# Designing a minibinder against Exc1

A phenylalanine on a helix is the most distinctive residue of this site on the Exc1 protein from Microbacteriaceae.

Target sequence, possibly one domain of the protein: MREWLTIQQAAFLVGRKKTSVYDWVKSGRLPSRVGVNGVTEVQSQEVLRVESSVKRGRPRGTASRNGENK

Starting 84-residue minibinder: QSLESYSPAEWSANLRGTGEVLKKSDPEFAEMVRGRVEDAAAAPGSAESLRVASNLVDFVPEEELSPELRRFVRAVKARRAAAS

The predicted pose of the binder on its target:
Amino acid sequence: MREWLTIQQAAFLVGRKKTSVYDWVKSGRLPSRVGVNGVTEVQSQEVLRVESSVKRGRPRGTASRNGENK
Amino acid sequence: QSLESYSPAEWSANLRGTGEVLKKSDPEFAEMVRGRVEDAAAAPGSAESLRVASNLVDFVPEEELSPELRRFVRAVKARRAAAS
Repeated sequence: MREWLTIQQAAFLVGRKKTSVYDWVKSGRLPSRVGVNGVTEVQSQEVLRVESSVKRGRPRGTASRNGENK
Repeated sequence: QSLESYSPAEWSANLRGTGEVLKKSDPEFAEMVRGRVEDAAAAPGSAESLRVASNLVDFVPEEELSPELRRFVRAVKARRAAAS
């Protein structure tokens, strides 16, 4: 599996808008780096992991709050 | 525009051409794209999975697919064309 993807490739791979992937980077859930062309890259395994987490319908750390902080 | 699942401009600008072009220029990414289409075919009742597949099927070489997966890919393309 290819290790690093551009933000555009990552968004394309998971079928999300670039802004969603960038938000994952900004929130610290998705590691990033600046590639040799000055383009932000993310790890393919982490993009898939984060997308799977969001796909379960429970953002990390929020399920208890929806249940009134159960 | 009914392409809300993935920006048409981003598709056109980011990864253009057929699956043959992608496979030639970036075979590792082409394999990842095929895997996502396979996952969508395994879960066809998911709207998110169909949305992902609709964005990706142009980048999967049809002649390399199993008959079942090829049928799925063609159905997605036909549905997308009818919706536009």

All structures and binding effects described here are inferred by computation, not measured. Each candidate is made by editing the reference, the best design so far, and is then compared with it. Edits always concern the binder, and target residues are identified as such.

## Candidate 1: V33I/N55D

V33I/N55D is predicted to be damaging. The edits enlarge a branched side chain in helix 2 and turn an amide into an acid in helix 3. Neither the start nor this candidate can be placed reliably on the target, so contacts offer no explanation.

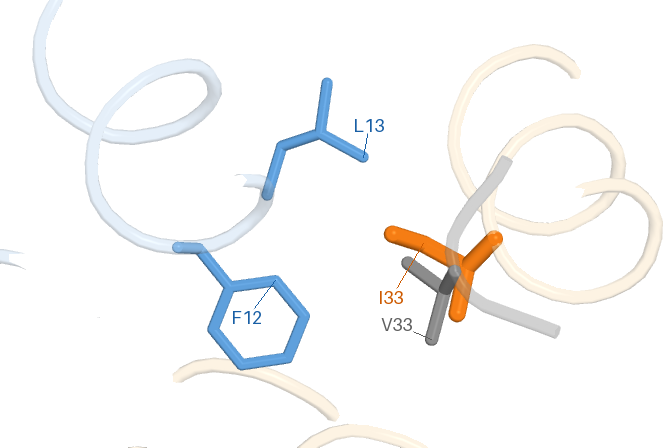
V33I is shown with target F12 and L13, with the old side chain gray, the new one orange and target residues blue. Dashes in these pictures mark polar contacts in a single prediction; a bond that most other predictions lack is treated as absent in the text.

## Candidate 2: M32K

M32K underperforms the starting design in silico. A flexible nonpolar side chain in helix 2 becomes positively charged, but the binding mode remains uncertain and the cause cannot be traced.

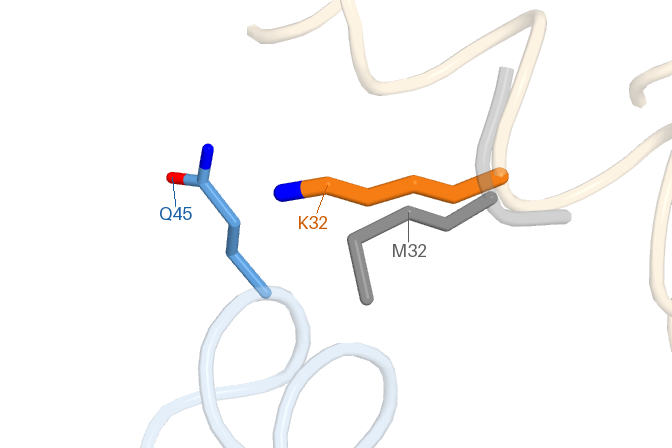
M32K is shown with target Q45.

## Candidate 3: V33Q/V52A

V33Q/V52A is inferior by the score. Helix 2 gains a polar amide, and helix 3 loses nonpolar bulk. Without a dependable model of the complex, the two effects cannot be separated.

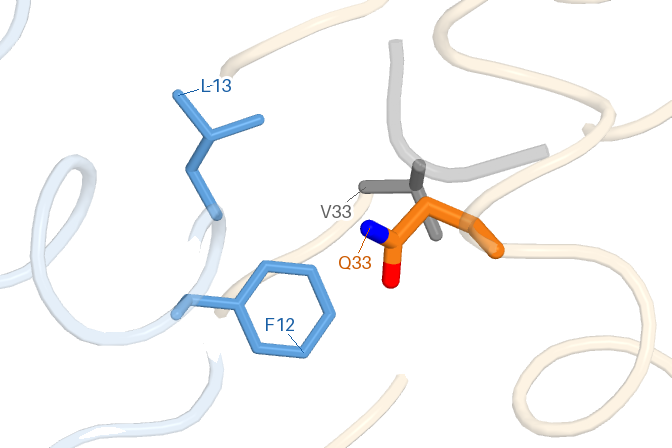
V33Q appears with target F12 and L13.

## Candidate 4: M32Y/F59R

M32Y/F59R is predicted to destabilize the complex. It adds an aromatic ring to helix 2 and replaces one in helix 3 with a cation. The binder's placement is still unresolved, and the start remains the reference.

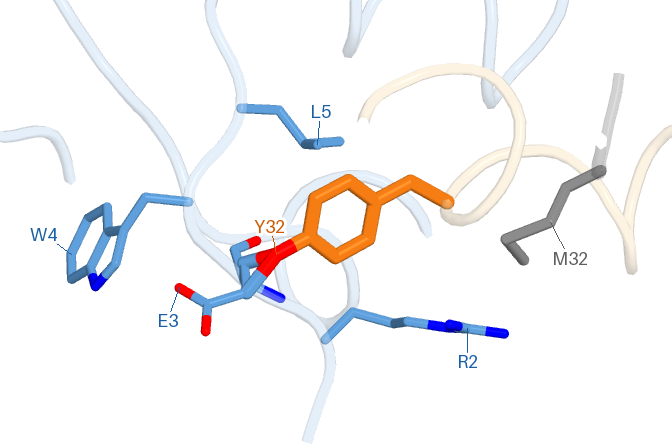
M32Y is drawn with target R2, E3, W4 and L5.

## Candidate 5: E10D/E28D

E10D/E28D outperforms the start by a wide margin in silico and becomes the reference. Both edits shorten an acidic side chain by one methylene, and the binder now adopts a well-defined position. D10, in helix 1, has no persistent target contact, while D28, in helix 2, only grazes target R2. Such sparse contacts do not explain the gain, and neither edit can be credited alone.

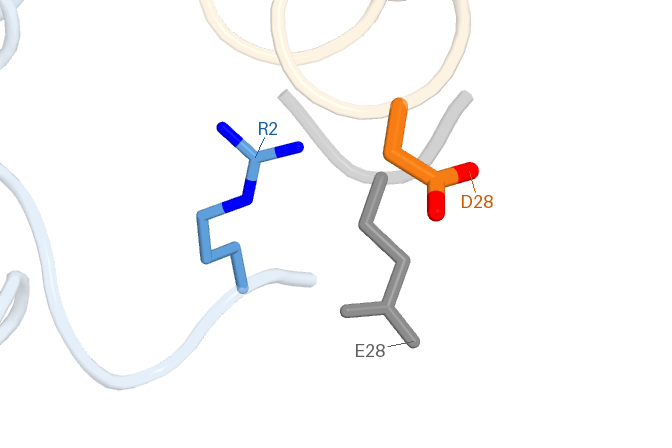
E28D is shown with target R2.

## Candidate 6: V52T/F59L

V52T/F59L is predicted to be severely damaging. In helix 3 of the reference, V52 lightly touches target F12, and F59 rests against target Q8, Q9 and F12. With a hydroxyl at the first position and no ring at the second, the binder loses its defined placement. Either change could be responsible.

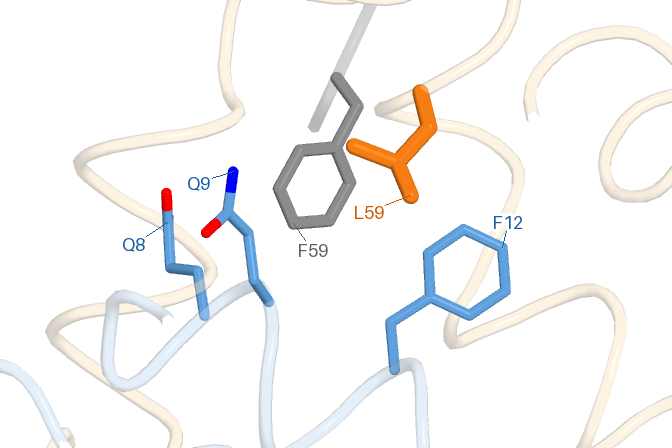
F59L appears with target Q8, Q9 and F12.

## Candidate 7: F29H/M32Y

F29H/M32Y underperforms in silico. In helix 2, F29 lies against target L5, Q9 and F12, whereas H29 meets target L13 and hydrogen-bonds to target S44. M32 covers target M1, R2, L5 and L13, whereas Y32 covers target L13, V14, L48 and E51.

The binder shifts, gaining hydrogen bonds from R36 and D58 but losing D26's salt bridge to target R2 and L56's packing against target F12. The new contacts apparently fail to compensate for the old.

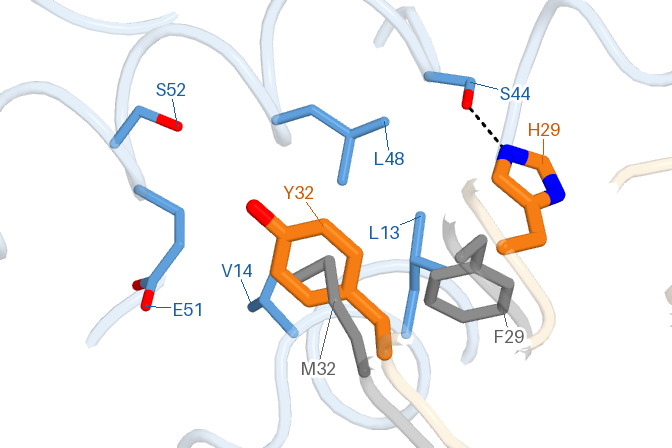
F29H and M32Y are drawn with target L13, V14, S44, L48 and E51.

## Candidate 8: F59L

F59L is predicted to stabilize the complex and is carried forward. Leucine keeps the contacts with target Q8, Q9 and F12, while binder R36 gains packing against target F12 and a hydrogen bond to its backbone. The smaller nonpolar side chain may let the binder settle better around that ring. This result also points to V52T as the liability in candidate 6.

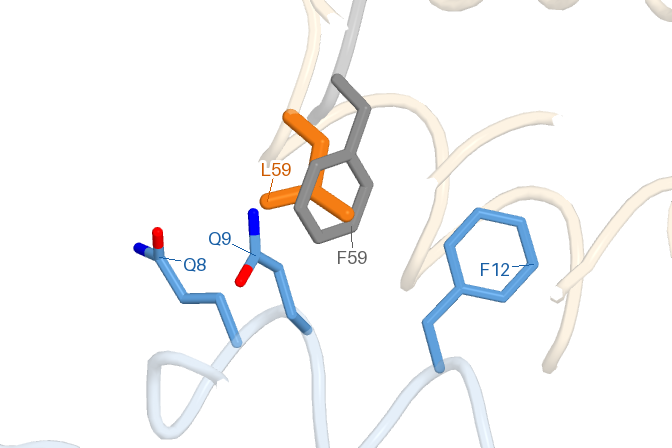
F59L is shown with target Q8, Q9 and F12.

## Candidate 9: N55D

By the score, N55D is inferior to the reference. N55 hydrogen-bonds to the backbone of target A11 and R16 and sits against target A11 and F12. D55 keeps only the contact with target F12, and binder R36 loses its hold on target L13 and V14. Aspartate is similar in size but lacks the amide's hydrogen-bond donor, a plausible cause of the decline.

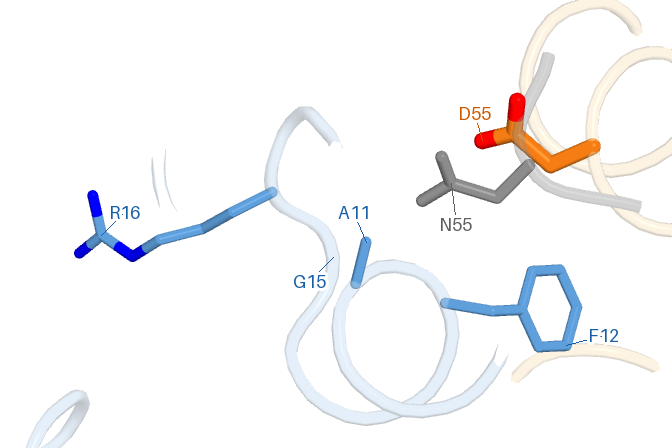
N55D appears with target A11, F12, G15 and R16.

## Candidate 10: F29P/R36Q

F29P/R36Q is predicted to destabilize the complex greatly, and no reliable binding mode remains. In the reference, F29 covers target L5, Q9 and F12, while R36 lies along target F12, L13 and V14, hydrogen-bonding to the backbone of the first two. Proline removes the ring and may distort helix 2, and glutamine lacks arginine's reach and charge. Both could contribute.

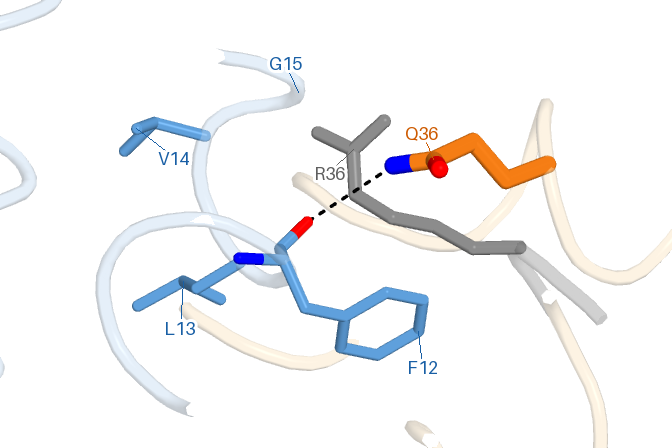
R36Q is drawn with target F12, L13, V14 and G15.

## Candidate 11: A9S/V52T

A9S/V52T is far inferior by the score, and the binder's position becomes uncertain. A9, in helix 1, has no lasting target contact, and V52 only brushes target F12. Both candidates containing V52T fare very poorly, suggesting that a hydroxyl is unwelcome here, perhaps because it disturbs the binder's own packing. A contribution from A9S is not excluded.

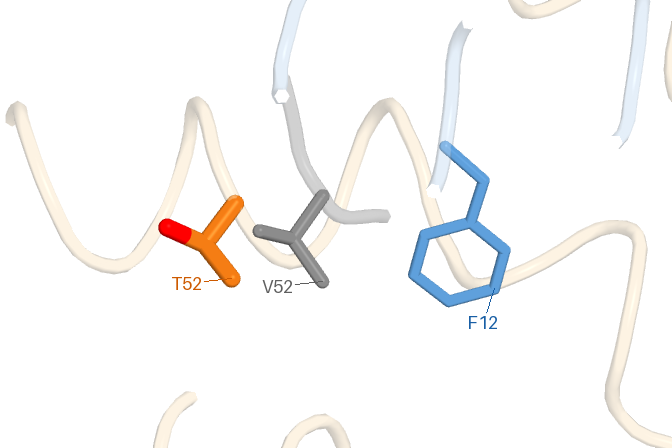
V52T is shown with target F12.

## Candidate 12: R36K/V52I

R36K/V52I underperforms heavily in silico. I52 makes fuller contact with target F12, but K36 retains only the packing and backbone hydrogen bond at target L13, giving up target F12 and V14. Lysine preserves the charge, so arginine's broad guanidinium group, with its several donors, may be what matters. The added bulk of I52 could also be at fault.

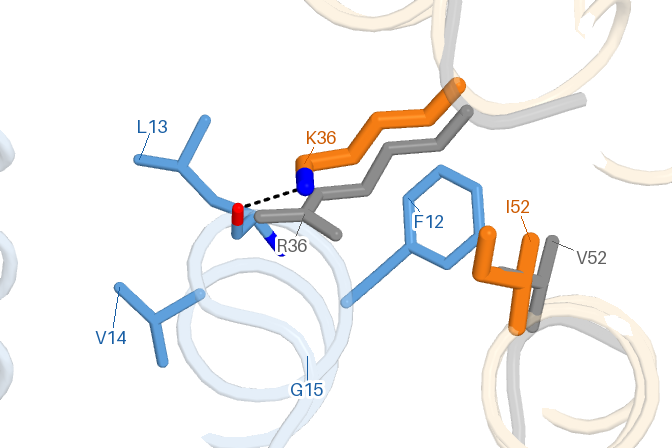
R36K and V52I appear with target F12, L13, V14 and G15.

## Candidate 13: F29W/N55Q

F29W/N55Q is predicted to be highly damaging. W29 keeps the partners of F29 and adds target L13. Q55 still touches target F12 and bonds to the backbone of target R16, but loses target A11, while binder R36 disengages from target L13 and V14. One or both larger side chains may push neighboring contacts out of register.

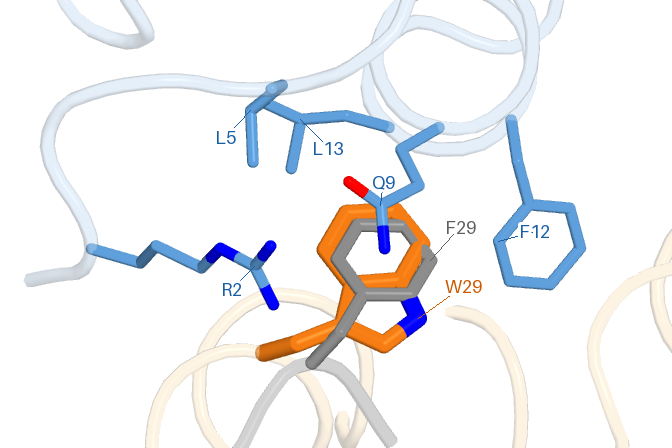
F29W is drawn with target R2, L5, Q9, F12 and L13.

## Candidate 14: D28S/L59K

D28S/L59K is predicted to destabilize the complex strongly, leaving no trustworthy placement. D28S removes an acid at the edge of target R2, and L59K puts a charge where leucine meets target Q8, Q9 and F12. The cost of burying lysine is a reasonable explanation, though that edit is not isolated.

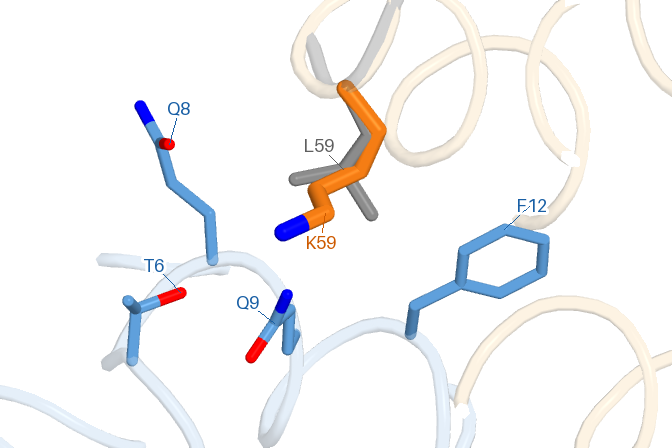
L59K is shown with target T6, Q8, Q9 and F12.

## Candidate 15: T18L/R51K

By the score, T18L/R51K is greatly inferior. Position 18, in helix 1, has no consistent target contact in either form. R51, in helix 3, runs along target G15, R16 and K17 despite the nearby like charge, whereas K51 scarcely reaches target G15. The lost packing may explain the drop, although L18 could also affect the binder's fold.

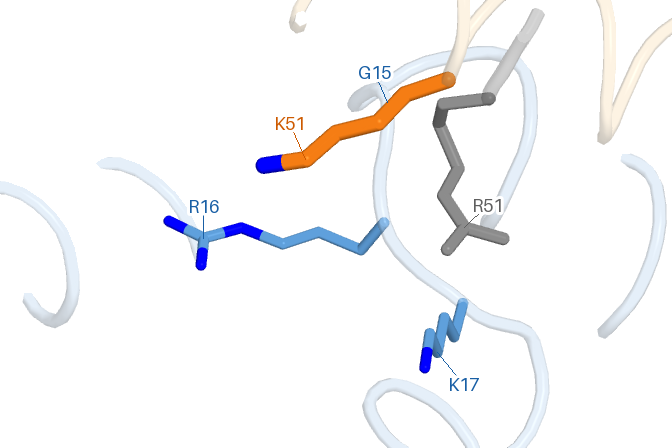
R51K appears with target G15, R16 and K17.

## Candidate 16: M32K/L50Y

M32K/L50Y is predicted to be advantageous and becomes the reference. M32 contacts target M1, R2, L5 and L13, while K32 lies against target L13 and L48, presumably through its aliphatic stem. Position 50, in helix 3, has no stable target contact before or after.

The binder shifts, and its loop residue D26 gains hydrogen bonds to the backbone of target M1 and R2. F29 gives up packing against target Q9, as does R36 against target F12 and L13. Since M32K alone underperforms in candidate 2, the benefit may depend on L50Y or on the edits retained in between.

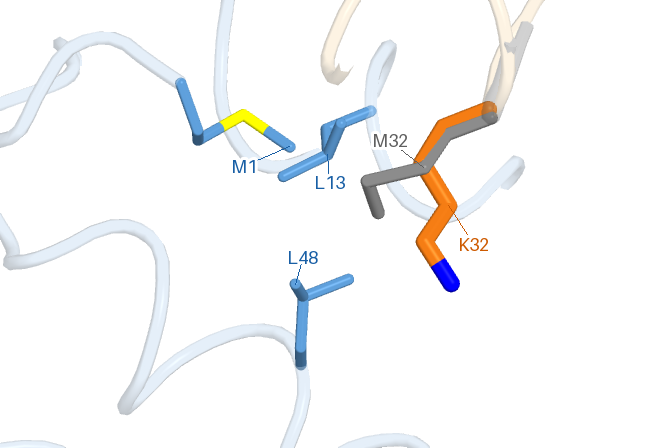
M32K is drawn with target M1, L13 and L48.

## Candidate 17: N55G

N55G is predicted to be very damaging. In the current reference, N55 hydrogen-bonds to target Q8 and rests against target F12. Glycine loses the bond and keeps only a marginal contact with that phenylalanine. Its flexibility may also weaken helix 3.

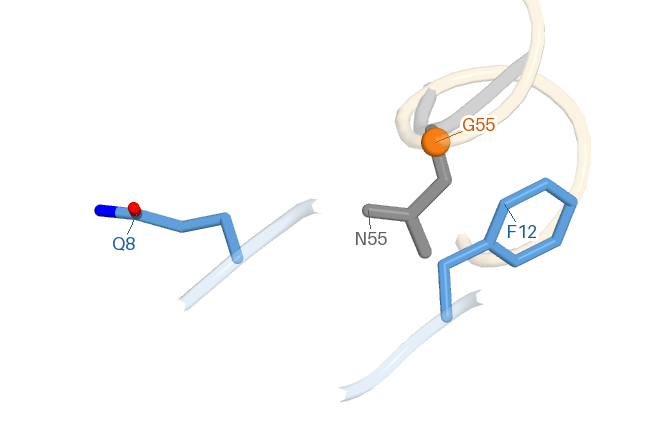
N55G is shown with target Q8 and F12.

## What the target wants from a binder

The best design is candidate 16, which carries E10D/E28D/M32K/L50Y/F59L. It is far superior to the start by the score, and its interface is predicted with confidence.

Final sequence: QSLESYSPADWSANLRGTGEVLKKSDPDFAEKVRGRVEDAAAAPGSAESYRVASNLVDLVPEEELSPELRRFVRAVKARRAAAS

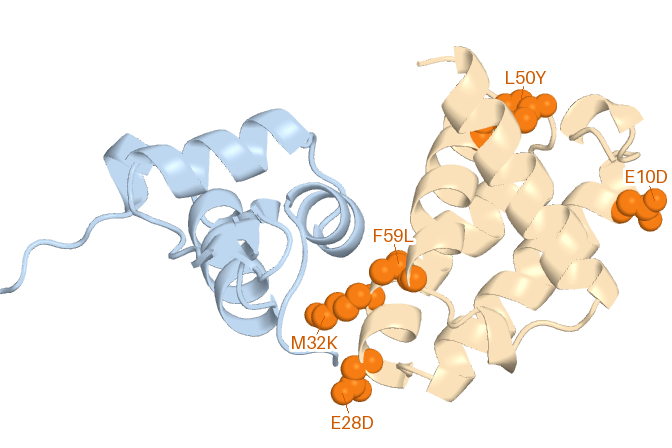
The final complex shows the target in pale blue and the binder in pale orange, with side chains that differ from the start as orange spheres.

The predictions favor a binder that surrounds target F12 with mostly nonpolar side chains from helices 2 and 3. F29 supplies a ring that also reaches target M1, R2, L5 and L13, and V33 and V52 supply compact hydrophobic surfaces. At binder position 59, leucine is preferred to phenylalanine.

Around this core, the models favor specific polar groups: arginine at 36 for the backbone of target F12 and L13, and asparagine at 55 for target Q8. D26, never edited, is modelled holding the target's N-terminal backbone and forming a salt bridge with target R2. D28 adjoins target M1, and the long K32 side chain spans target L13 and L48, though each enters the design alongside another edit.

The predictions argue most directly against aspartate or glycine at binder position 55. Evidence from paired edits also discourages threonine at 52, lysine at 59, and the tested replacements of F29, R36 and R51, even the lysines that preserve arginine's charge.